# Minibinder interface with the flagellar rod protein FlgF

Target, flagellar basal-body rod protein FlgF from Alphaproteobacteria: MESGLYVAVSGQLAAQRRLDTIAHNIANINTPGFRAEEVSFASLISNAGKDPVAFSSSGESFISRKTGPVIQTGNPLDIAVSGDAWMAMETPSGLAYTRDGRLQVTQEGQLRSINGYPVLDVSGAPIQVGPKDGPITISADGMVSQQGLRLGAVGLFTLDEQSKLVRYDNSALLSDIPGQPVVNFNNVSVQQGFLEKSNVDAMMEMTKLITLTRNFEAVSSATDQFQDSLKEAIRKLGTNG

Starting minibinder, 71 residues: MSERERRRRNRYLDAVRQFINYFVAEHGLSHDSALLLMRQVARRYGLGEDVSPEELIEKGKRELRRLEREQ

Here is the predicted structure of the unmutated complex.
């Protein structure tokens, strides 16, 4: 009896973490540049092998780096990065990387992401344009030009394969290893007038949702823990708003 | 899977997406809590995969108020 209760509680916690990952991916199916979150069972098992009680606390998510489809939008302030590189932005939490190429120009002429973060060149400086000086052109190396004048290049960075990526915002990522500037544009380019969509597989997420819902209900019906999980979620609503 | 079934699933997934985004943004729920609320709503009100995003969200608001009163 007690062993069955402990297994049911642990299964419920693991299912809830996967539910959060699935919910986050579904919420961002239409978010340009979004990279899907996944839960690593191998990492969870590895931690549990060292400390049996650790599996109640872990379920590491990781961010898929697979590219999403690229669509033509025709908007001159939309860009897509081709190749294994990322744009950089300055955020309150420091330097962040993104594949979300929706840009805007402030009244002061600063190039910013759609979320309002300055888009940076390879030196970490914001890019200034003339807000009333007509259309901007963004070339394959990221160079921003206006009326034939070069104003600065959107910085592109590679992220080490071993970097731990953490979600900062919708499409923005923090990296524990700083990105390295791209200096060779043979395999990396910028395409003005295009956007990269999310890499979320809608059908796969739907399948995961159905499967997880069935597994969660089976665990809860065995121990009445479904009601406890729902009551805890509601308690958090009442205290955290 | 037929094209009709694919379109039905895509519409449902879009309704779920709108539901999660609404309750995360407007009520401060975590993503997992928003999805739990959606499941509770679908069961309590007998909502199938043909539900509109508007109806799903309206039932979600009703369910959240009900659950808050039970606190």
């Amino acid at each position: 009896m007690e062993s069955g209760l402990y297994v049911a509680v642990s299964g419920q916690l693991a299912a809830q973490r996967r539910l959060d990952t699935i919910a986050h991916n579904i919420a961002n199916i239409n978010t340009p540049g979004f990279r899907a979150e996944e839960v690593s069972f191998a990492s969870l098992i590895s931690n549990a092998g060292k400390d049996p009680v650790a599996f109640s606390s872990s379920g590491e998510s990781f961010i898929s780096r697979k590219t999403g489809p690229v669509i033509q939008t025709g908007n001159p302030l939309d860009i897509a990065v081709s190749g294994d590189a990322w744009m950089a932005m300055e955020t309150p939490s420091g330097l962040a990387y993104t594949r979300d190429g929706r840009l805007q120009v402030t009244q002061e002429g600063q190039l910013r992401s759609i979320n309002g973060y300055p888009v940076l060149d390879v030196s970490g400086a914001p890019i200034q344009v003339g807000p009333k000086d007509g259309p901007i052109t963004i070339s394959a190396d990221g160079m921003v030009s206006q009326q034939g004048l070069r104003l600065g290049a959107v910085g592109l960075f590679t992220l080490d394969e071993q970097s731990k990526l953490v979600r900062y915002d919708n499409s923005a990522l923090l990296s524990d290893i700083p990105g390295q500037p791209v200096v060779n544009f043979n395999n990396v380019s910028v395409q003005q007038g295009f956007l990269e969509k999310s890499n979320v597989d809608a059908m796969m997420e739907m399948t995961k949702l159905i499967t997880l819902t069935r597994n969660f209900e089976a665990v809860s019906s065995a121990t009445d823990q479904f009601q406890d999980s729902l009551k805890e979620a509601i308690r958090k609503l009442g205290t955290n708003g | 899977m037929s094209e009709r079934e694919r379109r039905r699933r895509n519409r449902y997934l879009d309704a779920v997406r709108q539901f999660i985004n609404y309750f995360v943004a407007e009520h401060g729920l975590s993503h997992d809590s928003a999805l739990l609320l959606m499941r509770q709503v679908a069961r309590r009100y007998g909502l199938g995969e043909d539900v509109s995003p508007e109806e799903l969200i309206e039932k979600g608001k009703r369910e959240l108020r009900r659950l808050e009163r039970e606190q």

The site is mostly helical and joins two stretches of FlgF, Gln16 to Asn30 and Ala202 to Glu217. It mixes nonpolar residues such as Leu19, Ile26 and Met206 with polar ones such as Asp20 and Asn30. The binder faces it mainly with helices 1 and 2. All structures and outcomes here are computed predictions, and none comes from an experiment.

## The periphery and the Ala27 patch

The first variant changes binder histidine 27 to phenylalanine and glutamine 71 to arginine. His27 has no stable target contact, and Gln71 only grazes FlgF Lys231, Ile234 and Arg235. Predicted affinity falls relative to the start, which remains the running best. The variant cannot be placed reliably on the target, so its contacts offer no explanation.

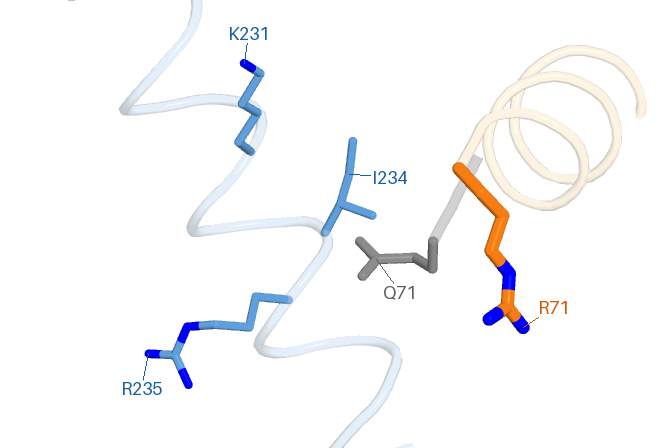
Glutamine 71 to arginine, overlaid on the earlier pose near target Lys231, Ile234 and Arg235, with the old side chain gray, the new one orange and target residues blue. Dashes in these pictures mark polar contacts in a single prediction; the discussion ignores those that don't recur across predictions.

In helix 1, arginine 17 to methionine replaces a side chain lying against target Ile26, Ala27 and Asn30. This variant is predicted to bind more weakly. Its placement is also uncertain, though the result suggests that a long, flexible side chain is not enough here.

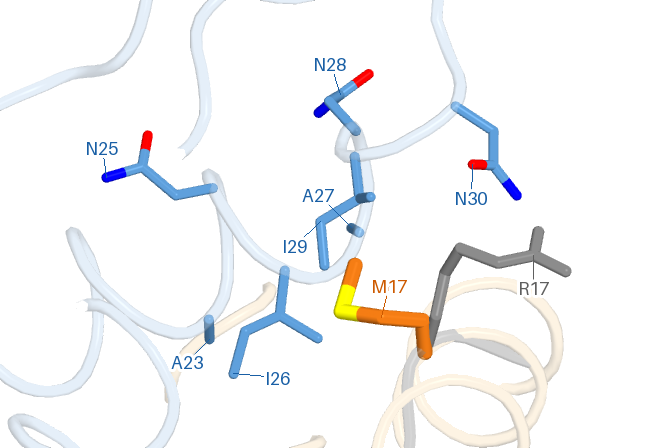
Arginine 17 to methionine, overlaid on the earlier pose near target Ile26, Ala27 and Asn30.

## Helix 2 and binder position 17

Arginine 39 to leucine alters a residue that rests on target Thr213 and forms a salt bridge with Glu217. Predicted affinity rises sharply, and the variant becomes the running best. Leu39 sits against target Leu212, Thr213 and Phe216. Binder Tyr12 and Val16 now reach target Leu209, and binder Leu35 reaches Leu212, although binder Asp32 loses its hydrogen bond to Gln16. A compact nonpolar side chain probably seats the helices better on this hydrophobic surface, outweighing the lost salt bridge.

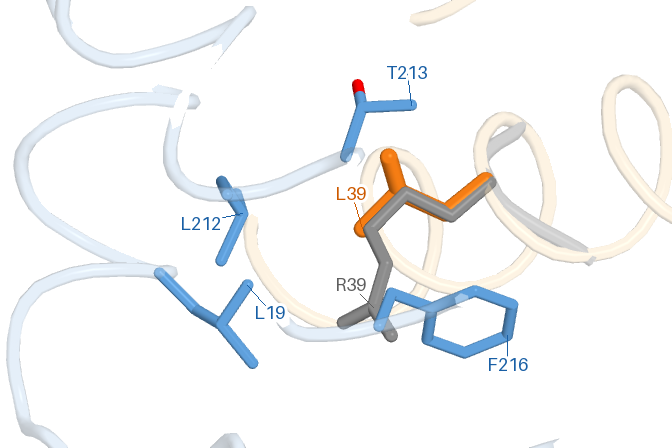
Arginine 39 to leucine, with the old binder overlaid on the new pose, near target Leu212, Thr213 and Phe216.

The next replacement is aspartate 32 to serine. Asp32 touches target Leu19 and Asp20, which puts two negative charges close together. The change is expected to enhance affinity and is carried forward. Ser32 keeps both contacts, so relief of charge repulsion is the likely reason.

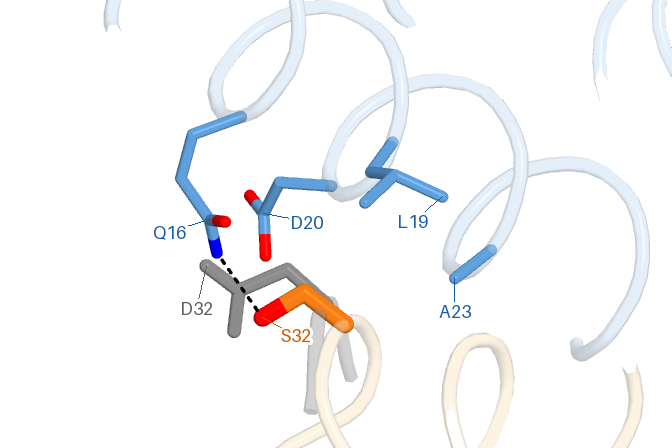
Aspartate 32 to serine, beside target Gln16, Leu19 and Asp20.

Arginine 17 to lysine exchanges one positive residue for another where the running best meets target Ile26 and Ala27. Predicted affinity is lower. Lysine keeps those contacts and adds a hydrogen bond to target Asn30, so the contacts do not explain the loss. Arginine's shape may matter beyond its charge.

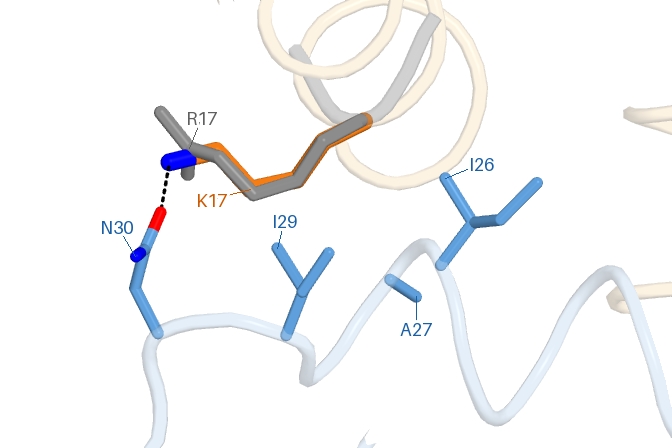
Arginine 17 to lysine, with target Ile26, Ala27 and Asn30.

Another variant combines leucine 39 to arginine with arginine 43 to lysine. Leu39 covers target Leu212, Thr213 and Phe216, while Arg43 lies along Phe216, Glu217 and Ser220. Predicted affinity falls steeply. Both new residues only skim the target, and binder Tyr12 leaves target Leu209, though some contacts form elsewhere. The earlier single replacement at position 39 suggests that losing leucine accounts for much of the drop; the share of Lys43 is unknown.

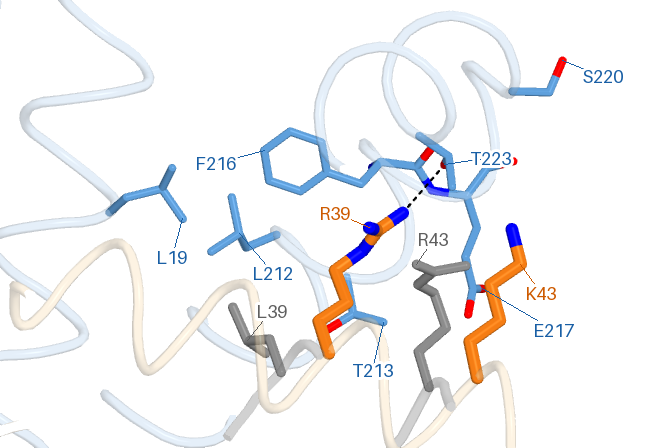
Leucine 39 to arginine and arginine 43 to lysine, near target Thr213, Phe216, Glu217 and Thr223.

Glutamine 40 to valine changes a residue that just brushes target Phe216. Predicted affinity is essentially unchanged, and Gln40 stays. Valine makes fuller contact with target Phe216 and reaches Leu230, but extra nonpolar contact here appears to add little.

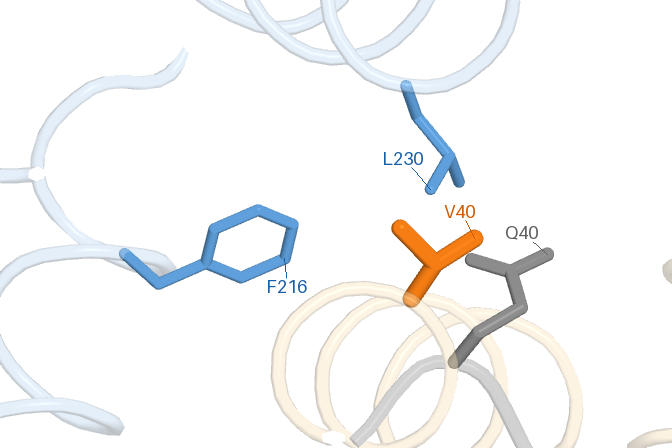
Glutamine 40 to valine, with target Phe216 and Leu230.

## The Met203 and Met206 patch and mid-helix 2

Arginine 9 to glutamate comes together with aspartate 14 to lysine. Arg9 leans on target Met206, and Asp14 has marginal contact with Asn30. The pair is predicted to bind much more weakly. Glu9 still touches Met206, Lys14 has no lasting target partner, and binder Leu36 loses target Phe216. The charge reversals may disturb local electrostatics, but their effects cannot be separated.

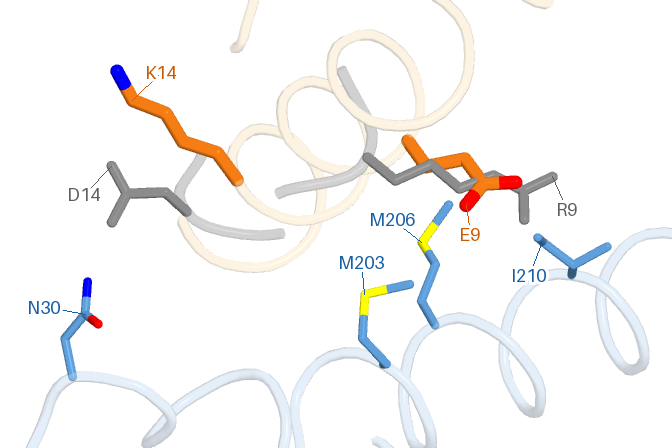
Arginine 9 to glutamate and aspartate 14 to lysine, near target Asn30 and Met206.

The next variant pairs asparagine 10 to leucine with leucine 37 to lysine. Asn10 scarcely reaches target Ala202, and Leu37 makes no consistent target contact. Predicted affinity is higher, and both replacements join the running best. Leu10 settles against target Met203 and Lys37 stays off the interface, while binder Val16 loses target Leu209. The new nonpolar contact may help, as may a charge on a presumably exposed position, but neither is tested alone.

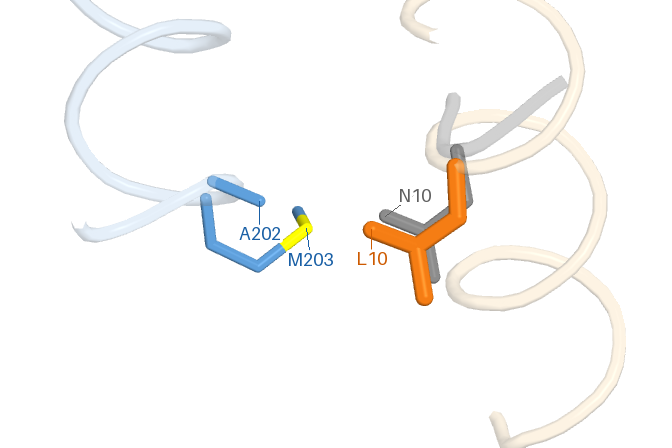
Asparagine 10 to leucine, beside target Ala202 and Met203.

Leucine 36 to arginine puts a charge where the binder touches target Leu19 and Phe216. Predicted affinity holds about level, so Leu36 remains. Arginine keeps Leu19 and gives up Phe216, while binder Val16 regains target Leu209, possibly an even trade.

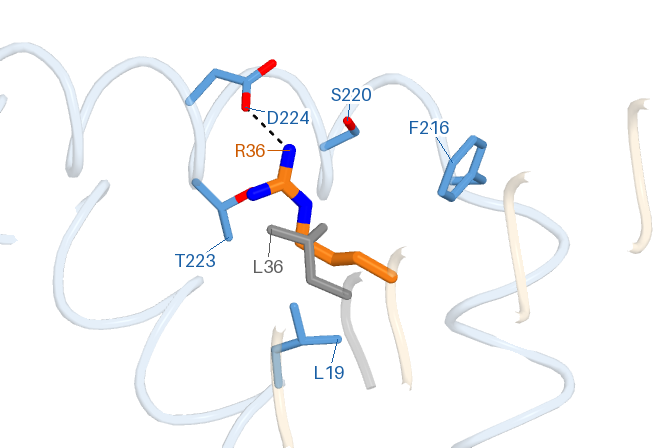
Leucine 36 to arginine, with target Leu19 and Phe216.

Arginine 6 to glutamate is combined with arginine 9 to tyrosine. Arg6 grazes target Met203, and Arg9 rests on Met206. The variant is predicted to bind about as tightly as the running best and is not carried forward. Both new residues contact Met203, and Tyr9 also meets Met206, yet the added contact brings no evident benefit.

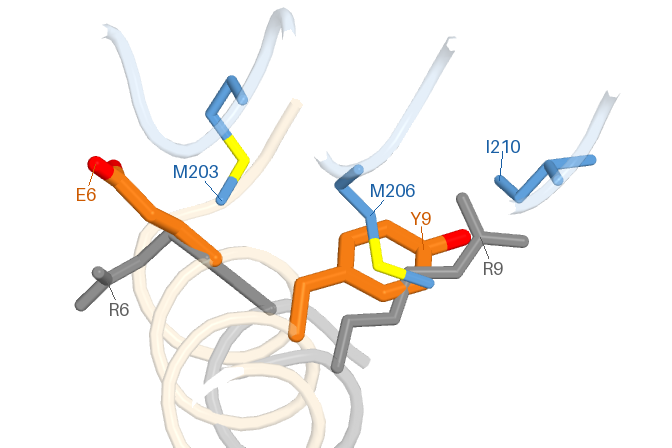
Arginine 6 to glutamate and arginine 9 to tyrosine, near target Met203 and Met206.

## The surface around Ile26 and Ala23

Leucine 13 to glutamate alters a residue that spans both stretches of FlgF, touching Ile26, Ile29, Ala202 and Met206. It is expected to reduce affinity greatly. Glu13 loses Ile26, and binder Leu39 loses target Leu212, although binder Leu35 gains Leu209. Burying a carboxylate among nonpolar side chains is the probable cost.

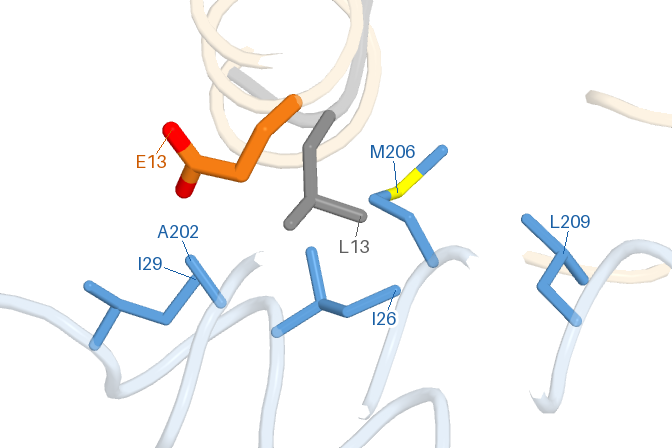
Leucine 13 to glutamate, among target Ile26, Ile29, Ala202 and Met206.

Arginine 17 to threonine accompanies histidine 31 to isoleucine. Arg17 lies on target Ile26 and Ala27, and His31 on Ala23 and His24. Predicted affinity falls. Ile31 keeps the histidine's partners and adds Ala27, but Thr17 hardly reaches the target. Binder Asn21 loses its hydrogen bond to the Ala27 backbone, and binder Ile20 leaves Ala23. This loosening of helix 1 may outweigh new polar contacts from helix 2 to target Asp20 and Glu217, though neither replacement can be singled out.

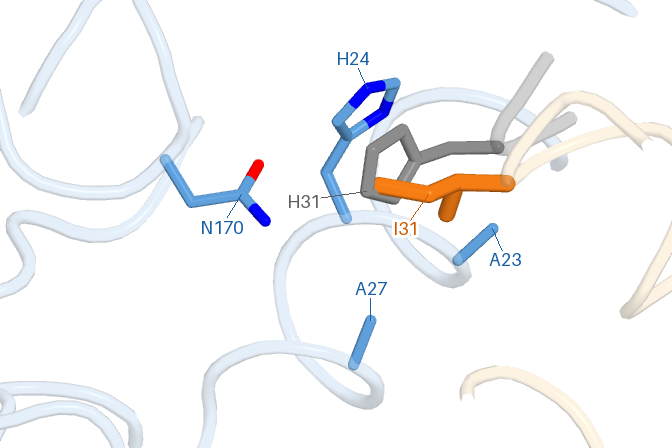
Histidine 31 to isoleucine, with target Ala23, His24 and Ala27.

Arginine 9 to methionine is paired with leucine 13 to phenylalanine. Both old residues touch target Met206, and Leu13 also meets Ile26, Ile29 and Ala202. The result is a lower predicted affinity. Met9 adds target Ile210, while Phe13 trades Ala202 for Glu205 and Leu209. Neighbouring contacts rearrange: binder Leu10 moves from Met203 to Met206, and binder Tyr12 and Glu49 leave Met206. The larger ring may displace its neighbours, but Met9 could also contribute.

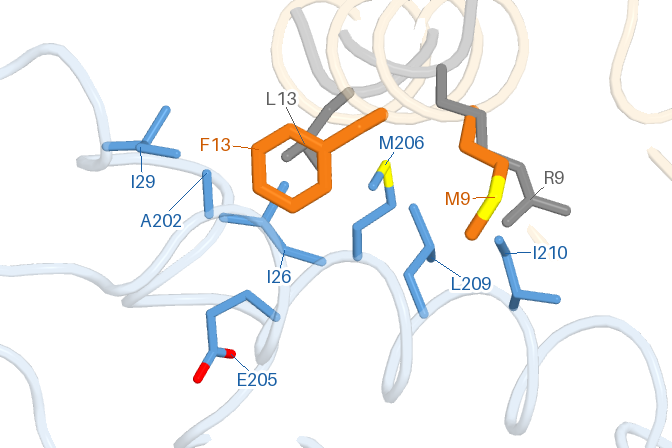
Arginine 9 to methionine and leucine 13 to phenylalanine, near target Ile26, Met206, Leu209 and Ile210.

Arginine 17 to phenylalanine places a ring at the contact with target Ile26 and Ala27. Predicted affinity is far lower. Phe17 additionally touches target Ile29 and Asn30, but binder Leu13 loses Ile29 and binder Asn21 no longer lies snugly against Ala27. Taken together, the variants at position 17 suggest a need for arginine's combination of reach and a flat, charged tip.

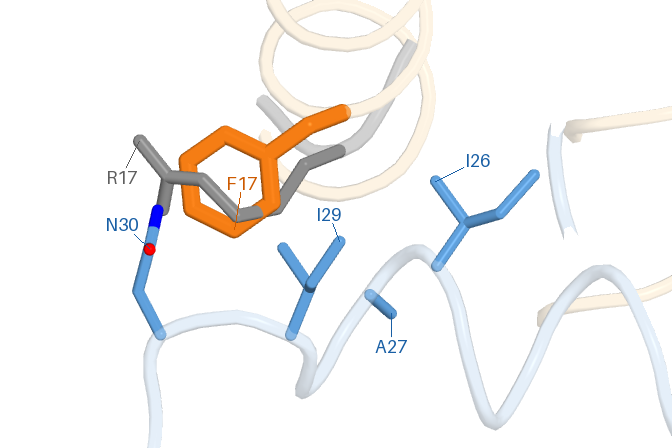
Arginine 17 to phenylalanine, with target Ile26, Ala27, Ile29 and Asn30.

On helix 2, leucine 35 to glutamate changes a residue nestled against target Leu19, Ile22 and Ala23. The variant is predicted to bind far more weakly. Glu35 has the same neighbours, but the binder shifts on the target, probably because this nonpolar patch cannot compensate for stripping water from a charge.

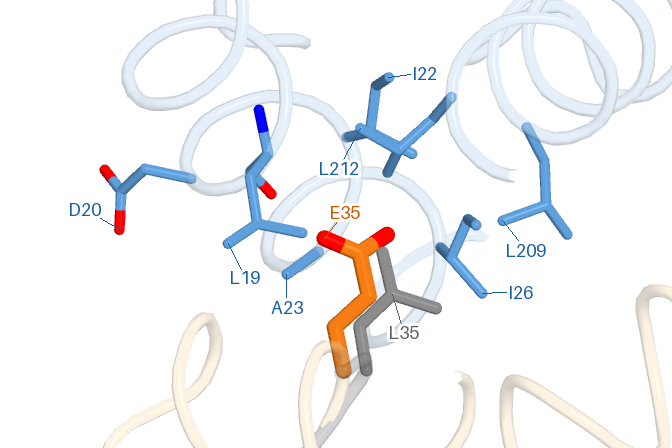
Leucine 35 to glutamate, near target Leu19, Ile22 and Ala23.

Leucine 35 to phenylalanine enlarges the side chain on that same Leu19, Ile22 and Ala23 patch. This is expected to reduce affinity. Phe35 extends to target Ile26 and Leu209, but binder Ser32, Leu36 and Leu39 lose Leu19, Phe216 and Leu212, respectively. The ring may prop helix 2 away from the surface, suggesting that size matters here as well as hydrophobicity.

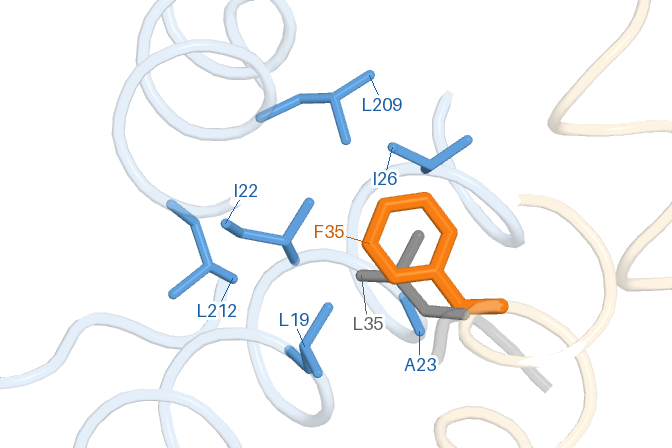
Leucine 35 to phenylalanine, among target Leu19, Ile22, Ile26 and Leu209.

## The whole interface

The best design overall: MSERERRRRLRYLDAVRQFINYFVAEHGLSHSSALLKMLQVARRYGLGEDVSPEELIEKGKRELRRLEREQ

It carries asparagine 10 to leucine, aspartate 32 to serine, leucine 37 to lysine and arginine 39 to leucine. Its predicted affinity is far higher than that of the start, and its interface is modelled with confidence.

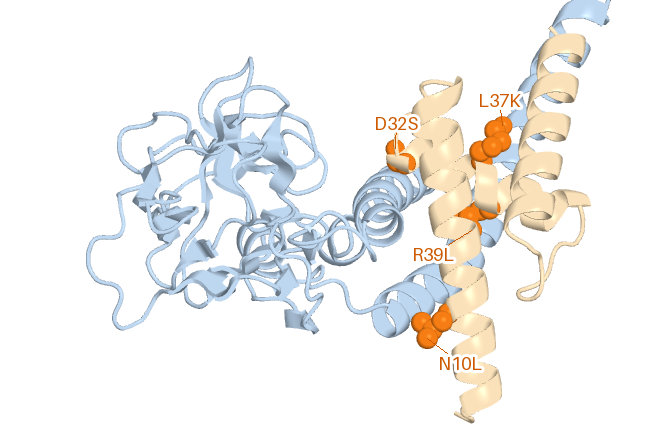
The whole complex, with FlgF pale blue, the binder pale orange and side chains that differ from the start as orange spheres.

The predictions favor medium-sized nonpolar side chains at the core: binder Leu13 between target Ile26 and Met206, Leu35 on Leu19, Ile22 and Ala23, and Leu39 on Leu212 and Thr213. Around these, they favor a small neutral residue at binder position 32, beside target Asp20, and arginine at position 17. Binder Leu10, on target Met203, and Lys37 are supported only as a pair. Binder Val16, Ile20, Asn21 and His31 complete the contact with the target's Ala23 to Ala27 stretch, though none is varied alone, while positions 36 and 40 tolerate the replacements tried.

The predictions disfavor charge in the core, an acid facing target Asp20, and aromatic bulk at binder positions 17 and 35, and possibly 13. A side chain that touches more of FlgF does not necessarily raise predicted affinity, especially when its neighbours lose their own contacts.